Q: The target is proline racemase from Actinomycetes.

Target sequence: MRTNRLIQTVESHTEGLPVRVVTGGVGAFPGATMAERRDWFIAHSDDLRTFLMCEPRGNGWLSGAILQPPTRSDADWGVLFIEVTGVLPMCGAGTIAVATVLVETGMVRVEEPVTRIRLDTPIGLIVAEVAVRDGRAESVTIVNVPSYAHAWIRCPAKCRSRVAGAAEVPWSSSWVSRLSSSRS

Starting minibinder sequence: MYRFVISKKEYPKFKKELMEESDDIFDDDSYLILYMLINENGETEYFLEAATEKDAEKIRKKFGKYITN

Co-folded model of the target and the binder:
């Protein structure tokens, strides 16, 4: 793929909130840290964000996450969180969806009864533990939330304009059915 | 909306062919989404979506044998 974009995604839900996880087609963004990559993305890839998140392919109900190679040796994956209005520093629903997707697609080594995933984010390392049974993710707990991250407990801003036209929505993910962290 | 359902059995062949030929078929500024959904039964469903009718027609013409809708 030289200059056009073939974007690969896994479509999921966190407690009924739809999350689009970009798993391929975007390459590694420039930057030595995920914060630098976020800044680069904001400056150079607004068309990609709006393509993914705005109508007709997205809406204000949709959260997004873009997987990146990690910038840290102690992380499994890098991630940026996106929505219709911009890039978020963090997203709880997005983190849960990313962890679930990584397990369900085998993009991490899956261990039972728990798979531990370390995510390199613009706000630092986030650790998620996925309860796994019979090869499937049952629940996700976010186990290391920085104290200033209380703001990302709020859901990302949502556009409501496309909800009425969702009669043929192919989005479904029963495996992302539980939000287990109550202390965040 | 230009959404195509891709045969699950044919998906590996389809993906390989799409990745190899997309630069020859689609314009430099084209966006396509190749996406996957895991349904309530844990089964995988695959889709390709184009942003424009022009690209949708190219998909039908070149990849019609992989499309189930």
């Amino acid at each position: 793929m030289r200059t056009n974009r073939l974007i690969q995604t896994v479509e999921s839900h966190t407690e009924g909130l739809p999350v689009r996880v970009v798993t391929g087609g975007v390459g590694a963004f420039p930057g030595a840290t995920m914060a630098e990559r976020r800044d680069w993305f904001i400056a150079h890839s607004d068309d990609l964000r709006t393509f993914l998140m705005c109508e007709p392919r997205g809406n204000g109900w949709l959260s997004g996450a873009i997987l990146q190679p990690p910038t840290r040796s102690d992380a499994d994956w890098g991630v940026l969180f996106i929505e219709v209005t911009g890039v978020l520093p963090m997203c709880g629903a997005g983190t849960i969806a990313v962890a679930t997707v990584l397990v369900e697609t085998g993009m991490v080594r899956v261990e039972e009864p728990v798979t531990r995933i370390r995510l390199d984010t613009p706000i630092g390392l986030i650790v998620a533990e996925v309860a796994v049974r019979d090869g499937r993710a049952e629940s996700v707990t976010i186990v290391n939330v920085p104290s200033y991250a209380h703001a990302w407990i709020r859901c990302p801003a949502k556009c409501r304009s496309r909800v009425a036209g969702a009669a043929e929505v192919p989005w479904s993910s029963s495996w992302v059915s539980r939000l287990s962290s109550s202390r965040s | 909306m230009y959404r195509f359902v891709i045969s699950k059995k044919e998906y590996p062949k389809f993906k390989k062919e799409l990745m190899e030929e997309s630069d020859d078929i689609f314009d430099d500024d084209s966006y396509l989404i190749l996406y996957m959904l895991i349904n309530e039964n844990g089964e995988t469903e695959y889709f390709l979506e184009a942003a424009t009718e022009k690209d949708a027609e190219k998909i039908r013409k070149k990849f019609g044998k992989y499309i189930t809708n």

A: All structures and outcomes here are computed, not measured, with each effect drawn from a comparison of predicted interfaces.

Q: How does the binder fare with histidine in place of Met36 and valine in place of Ile38?

A: It greatly underperforms the starting design, our reference, in silico. In the reference, Met36 makes backbone hydrogen bonds with the target's Thr9 and Glu11 and rests against Val10 between them, while Ile38 meets target Glu104. The mutant cannot be placed reliably, so its contacts are unknown. A more polar residue at 36 and a shorter one at 38 may both weaken the packing.

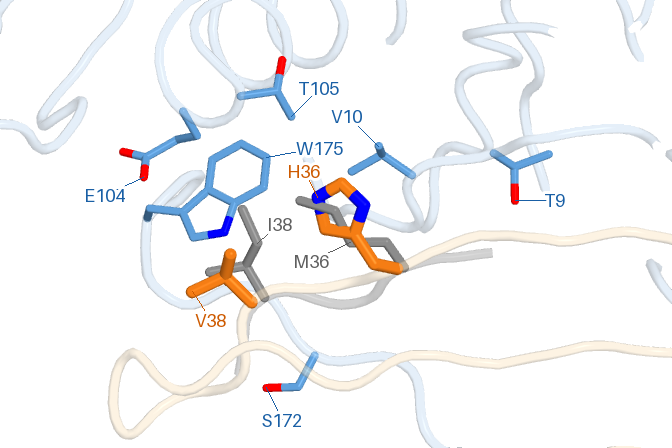
Histidine in place of Met36 and valine in place of Ile38, overlaid on the reference pose near target Thr9, Val10 and Glu104, with old side chains gray, new ones orange and target residues blue. In every panel, a dashed line is a polar contact in that particular model; the discussion ignores those that don't recur across predictions.

Q: What about alanine in place of Ile33 and tyrosine in place of Leu37?

A: This mutant is expected to be a weaker binder. The binder's Ile33 lies against the target's Thr9, Phe51 and Arg57, and its Leu37 against target Glu11. Again no dependable pose emerges. Alanine probably leaves the space beside target Phe51 underfilled, but the bulkier tyrosine could also contribute.

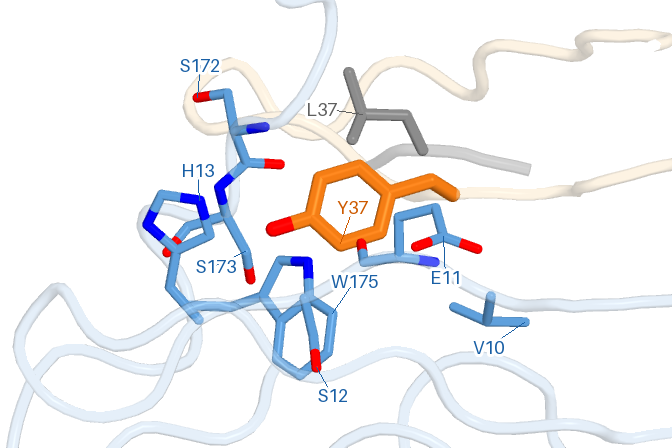
Tyrosine in place of Leu37, overlaid on the reference pose near target Glu11, His13 and Trp175.

Q: And methionine in place of Tyr31, with glutamine in place of Tyr35?

A: That pair outperforms the reference by a wide margin in silico, and the mutant becomes the new reference. Tyr31 hydrogen-bonds to target Asp47 and leans on target Phe51. Methionine gives up the hydrogen bond but nestles among the target's Arg5, Leu48 and Phe51, suggesting that a flexible, nonpolar chain suits this patch. Tyr35 lies against the target's Thr9, Glu11 and Trp171, whereas glutamine only grazes the target's Thr9, Glu11 and Arg20. Neither mutation can be credited alone.

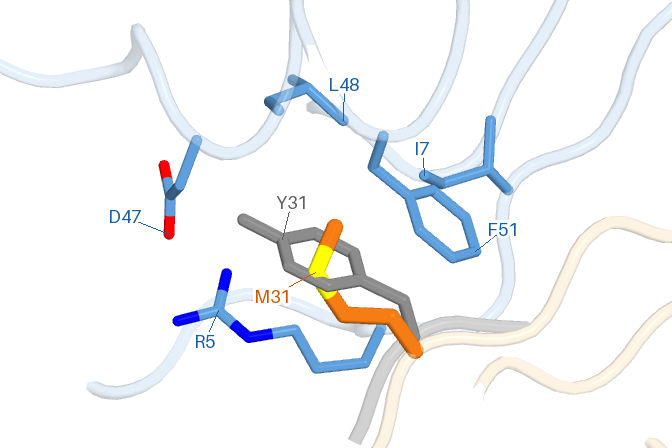
Methionine in place of Tyr31, with target Arg5, Asp47, Leu48 and Phe51.

Q: What happens with glutamate in place of both Met36 and Leu37?

A: The change is computed to be strongly unfavorable. Glu36 keeps the backbone bonds but loses methionine's contact with target Val10. Glu37 still sits against target Glu11, now putting acid beside acid. The binder also shifts, and its Met1 replaces its Glu49 against target Arg57. Lost nonpolar packing and charge repulsion are both plausible causes.

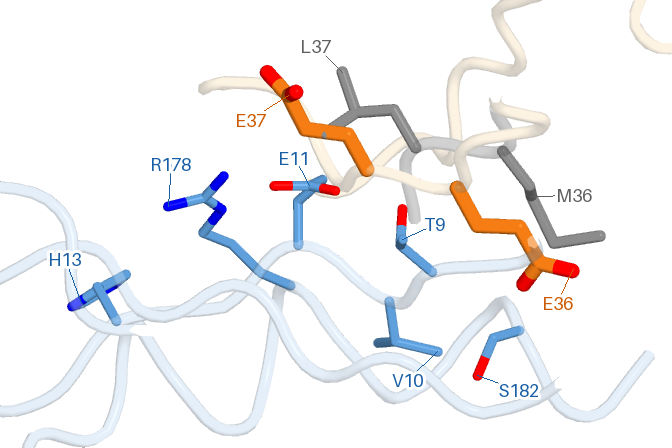
Glutamate in place of Met36 and Leu37, with target Thr9, Val10 and Glu11.

Q: How about lysine in place of Leu32 and tyrosine in place of Asn41?

A: A much weaker binder is expected. Leu32 pairs its backbone with the target's Arg5 and Ile7 and covers target Leu6, while Asn41, in a loop, only brushes target Arg136. The mutant's placement is too uncertain to read. A charge on the nonpolar patch around target Leu6 seems the likelier problem, though the tyrosine cannot be excluded.

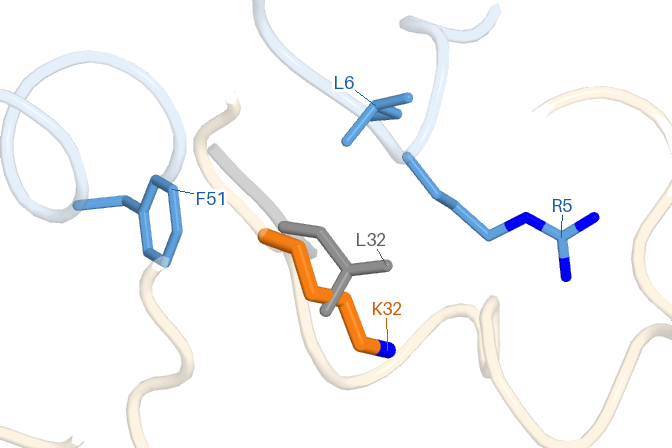
Lysine in place of Leu32, with target Arg5, Leu6 and Phe51.

Q: What does glutamate in place of Ser30 do?

A: It underperforms badly in silico. Serine makes only glancing contact with target Arg5, and glutamate does no more, despite its complementary charge. The binder moves: its Met1 replaces its Glu49 at target Arg57, and its Ala51 leaves target Phe51. These contacts do not clearly explain so large a loss.

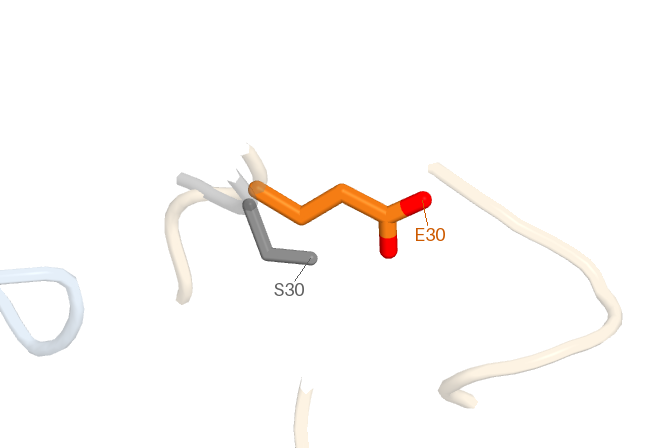
Glutamate in place of Ser30, with no target residue near enough to be drawn.

Q: And glycine in place of Ser30, with aspartate in place of Glu40?

A: This is computed to be favorable, and both mutations join the reference. Gly30 forms a backbone hydrogen bond with target Arg5, extending the pairing between binder and target strands. Glu40 has no lasting contact, whereas Asp40 makes a backbone hydrogen bond to target Arg136, although it approaches the like-charged target Glu168. The binder's Asp23 and Phe26 also gain contacts with target Asn4.

The pose shifts, with the same changes at binder Met1, Glu49 and Ala51 as in the previous mutant, so those probably decide neither outcome. The added hydrogen bonds may account for the gain, but each mutation's share is unknown.

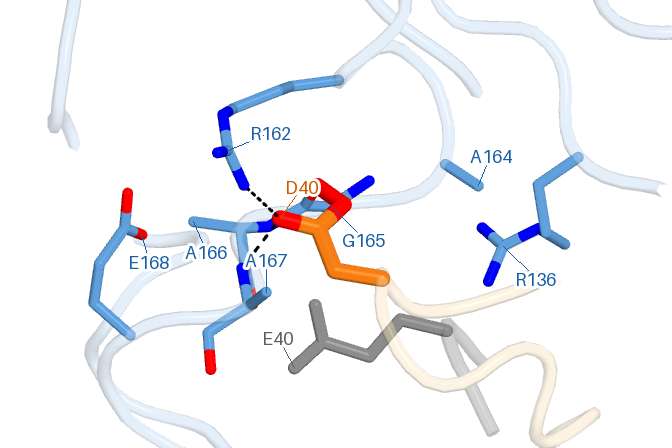
Aspartate in place of Glu40, with target Arg136, Ala166, Ala167 and Glu168.

Q: What comes of isoleucine in place of Glu45?

A: The mutant is expected to be a stronger binder and takes over as the reference. Neither residue, on the binder's third strand, contacts the target consistently, so the effect appears indirect. Binder Lys15 gains packing with target Leu6, and binder Ile33 trades the target's Ile7 for its Leu52 and Arg57, while binder Leu34 loses packing with target Gln8. Isoleucine generally favors strands and may steady the binder's sheet.

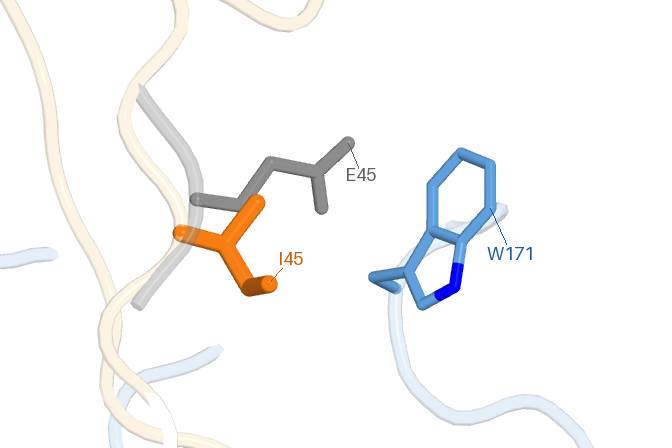
Isoleucine in place of Glu45, with target Trp171.

Q: How do valine in place of Leu32 and phenylalanine in place of Gln35 compare?

A: Together they underperform in silico. Valine retains leucine's backbone bonds and its contact with target Leu6. In the current reference, Gln35 both touches and hydrogen-bonds to target Glu11; phenylalanine can only touch it, and binder Phe47 loses its own contact there. Binder Leu18 and Met19 gain backbone bonds to target Asn4. The missing polar partner for target Glu11 may be the cost, as may the shorter chain at 32.

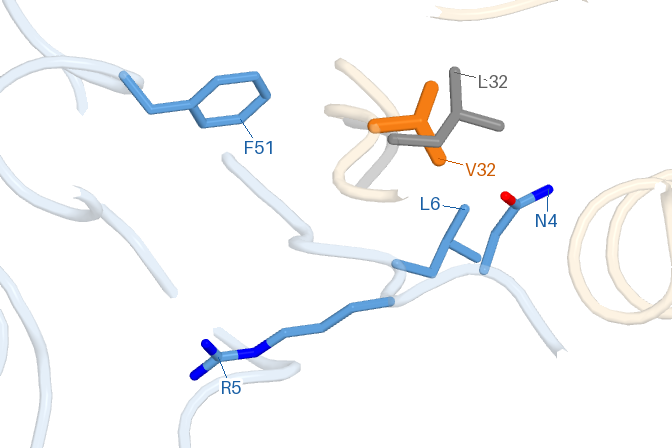
Valine in place of Leu32, with target Asn4, Arg5 and Leu6.

Q: What about isoleucine in place of Leu32 and lysine in place of Ile38?

A: That combination is computed to be highly unfavorable. Ile32 makes the same contacts as leucine. Lys38, however, loses the packing against target Glu104 and lies near target Arg136, where positive charges may repel. The binder repositions and picks up some contacts elsewhere, but its Lys15 leaves target Leu6, and its Ile33 leaves target Leu52 and Arg57. The contacts point toward the lysine without isolating it.

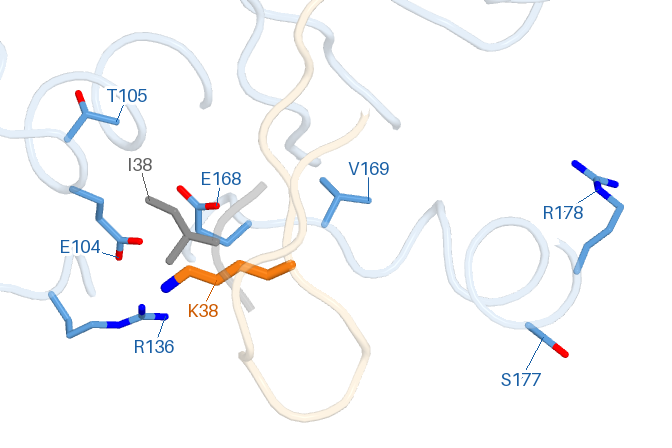
Lysine in place of Ile38, with target Glu104, Thr105 and Arg136.

Q: And glutamate in place of Asp27, with threonine in place of Ile38?

A: This one is expected to be a far weaker binder. Asp27, in a binder loop, forms a salt bridge with target Arg57, touches target Phe51 and makes a backbone hydrogen bond to target Arg2. Glutamate holds none of these despite its identical charge, suggesting that length matters. Thr38 gives up target Glu104 and only skims target Arg136. The pose changes too, and binder Asn39 loses its backbone bond to that arginine. Either mutation could be responsible.

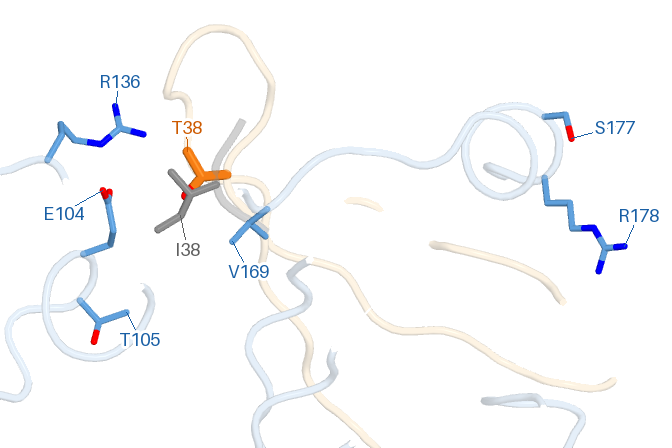
Threonine in place of Ile38, with target Glu104, Thr105 and Arg136.

Q: What is the effect of glutamine in place of Met31 and glutamate in place of Gly42?

A: In silico, the mutant underperforms by a large margin. Gln31 keeps methionine's contact with target Phe51 but not with target Arg5. Glu42 forms a salt bridge with target Arg136, which glycine hardly reaches, yet that is not enough. Binder Lys15 and Ile33 again lose their packing with the target's Leu6, Leu52 and Arg57. A polar amide may suit the patch at 31 poorly, or position 42 may need glycine's backbone freedom.

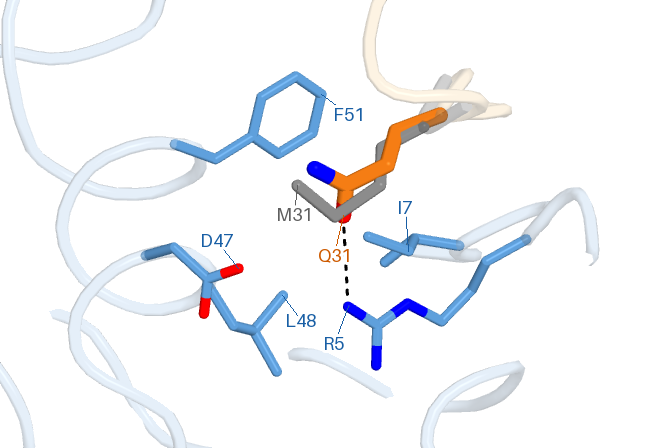
Glutamine in place of Met31, with target Arg5, Leu48 and Phe51.

Q: How does leucine in place of Ile38 do?

A: It is computed to be unfavorable. Leucine rests against target Glu104, as isoleucine does, and binder Glu21 gains a salt bridge with target Arg2. However, the same packing by binder Lys15 and Ile33 disappears. Since this mutation stands alone and preserves size and nonpolar character, side-chain shape seems to matter at 38.

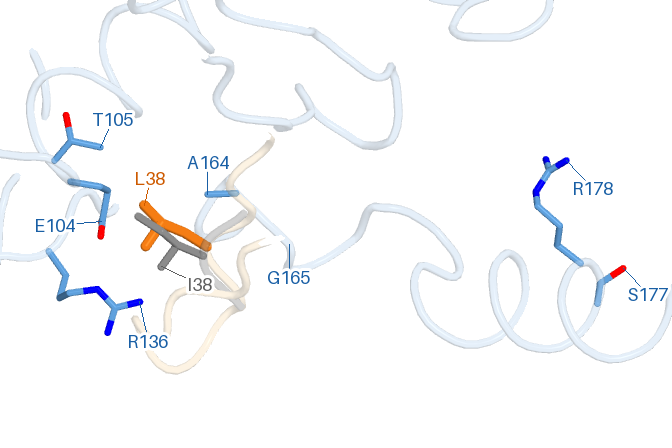
Leucine in place of Ile38, with target Glu104, Thr105 and Arg136.

Q: What about phenylalanine in place of Arg3 and tyrosine in place of Ile38?

A: Much weaker binding is expected. Arg3 hydrogen-bonds to the backbone of target Ser174, while phenylalanine instead lies against target Leu179. Tyr38 keeps the contact with target Glu104 and adds hydrogen bonds to the backbones of that residue and target Trp171. Even so, binder Lys15 and Ile33 lose the same packing once more. The ring may disturb the fit along the strand, or the lost arginine bond may matter.

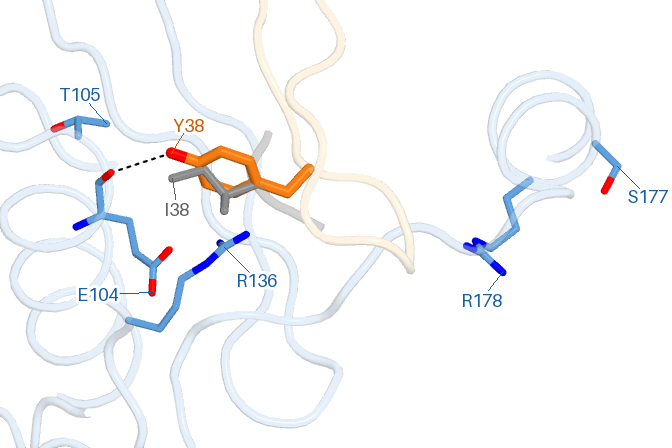
Tyrosine in place of Ile38, with target Glu104, Thr105 and Arg136.

Q: And tyrosine in place of Gly30, with tryptophan in place of Leu32?

A: The pair underperforms the reference in silico. Both positions keep their backbone bonds, Trp32 still covers target Leu6, and Tyr30 adds a hydrogen bond to target Arg57. But the binder shifts, and its Gln35 loses the hydrogen bond to target Glu11. Accommodating large rings at one end of the strand may loosen it farther along.

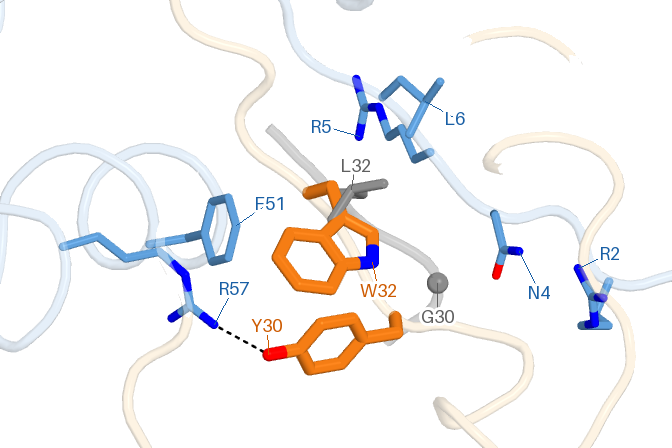
Tyrosine in place of Gly30 and tryptophan in place of Leu32, with target Arg5, Leu6 and Arg57.

Q: Which design comes out best overall?

A: The one carrying glycine in place of Ser30, methionine in place of Tyr31, glutamine in place of Tyr35, aspartate in place of Glu40 and isoleucine in place of Glu45. It is expected to be a far stronger binder than the start, and its interface is predicted with confidence.

Its sequence: MYRFVISKKEYPKFKKELMEESDDIFDDDGMLILQMLINDNGETIYFLEAATEKDAEKIRKKFGKYITN

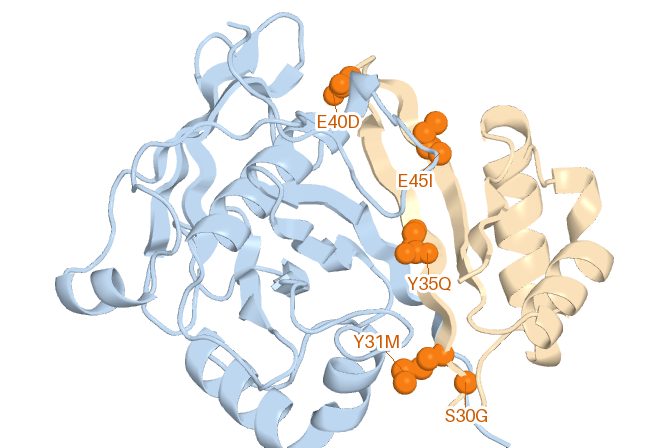
The whole final complex, with the target pale blue, the binder pale orange and side chains that differ from the start as orange spheres.

Q: What does this target want from a binder?

A: The predictions favor a strand, binder residues 30 to 36, whose backbone pairs with the target from Arg5 to Glu11. Nonpolar side chains carry much of the packing: Leu32 and Leu34 on target Leu6, helped by the binder's first helix, Met31 and Ile33 around target Phe51, and Met36 on target Val10. Just beyond, isoleucine is preferred at 38 against target Glu104, even over leucine.

They also favor designs with Gln35 hydrogen-bonding to target Glu11, the short Asp27 paired with target Arg57, glycine at 30, aspartate at 40 and a strand-forming isoleucine at 45. Many of these preferences come from paired mutations and remain tentative.

The predictions argue against glutamate at 30, and against designs that put charged or polar residues at 31, 32, 36 or 38, shrink Ile33, or add large rings along the pairing strand. A new salt bridge or hydrogen bond is no assurance of a computed gain when existing contacts along that strand are lost.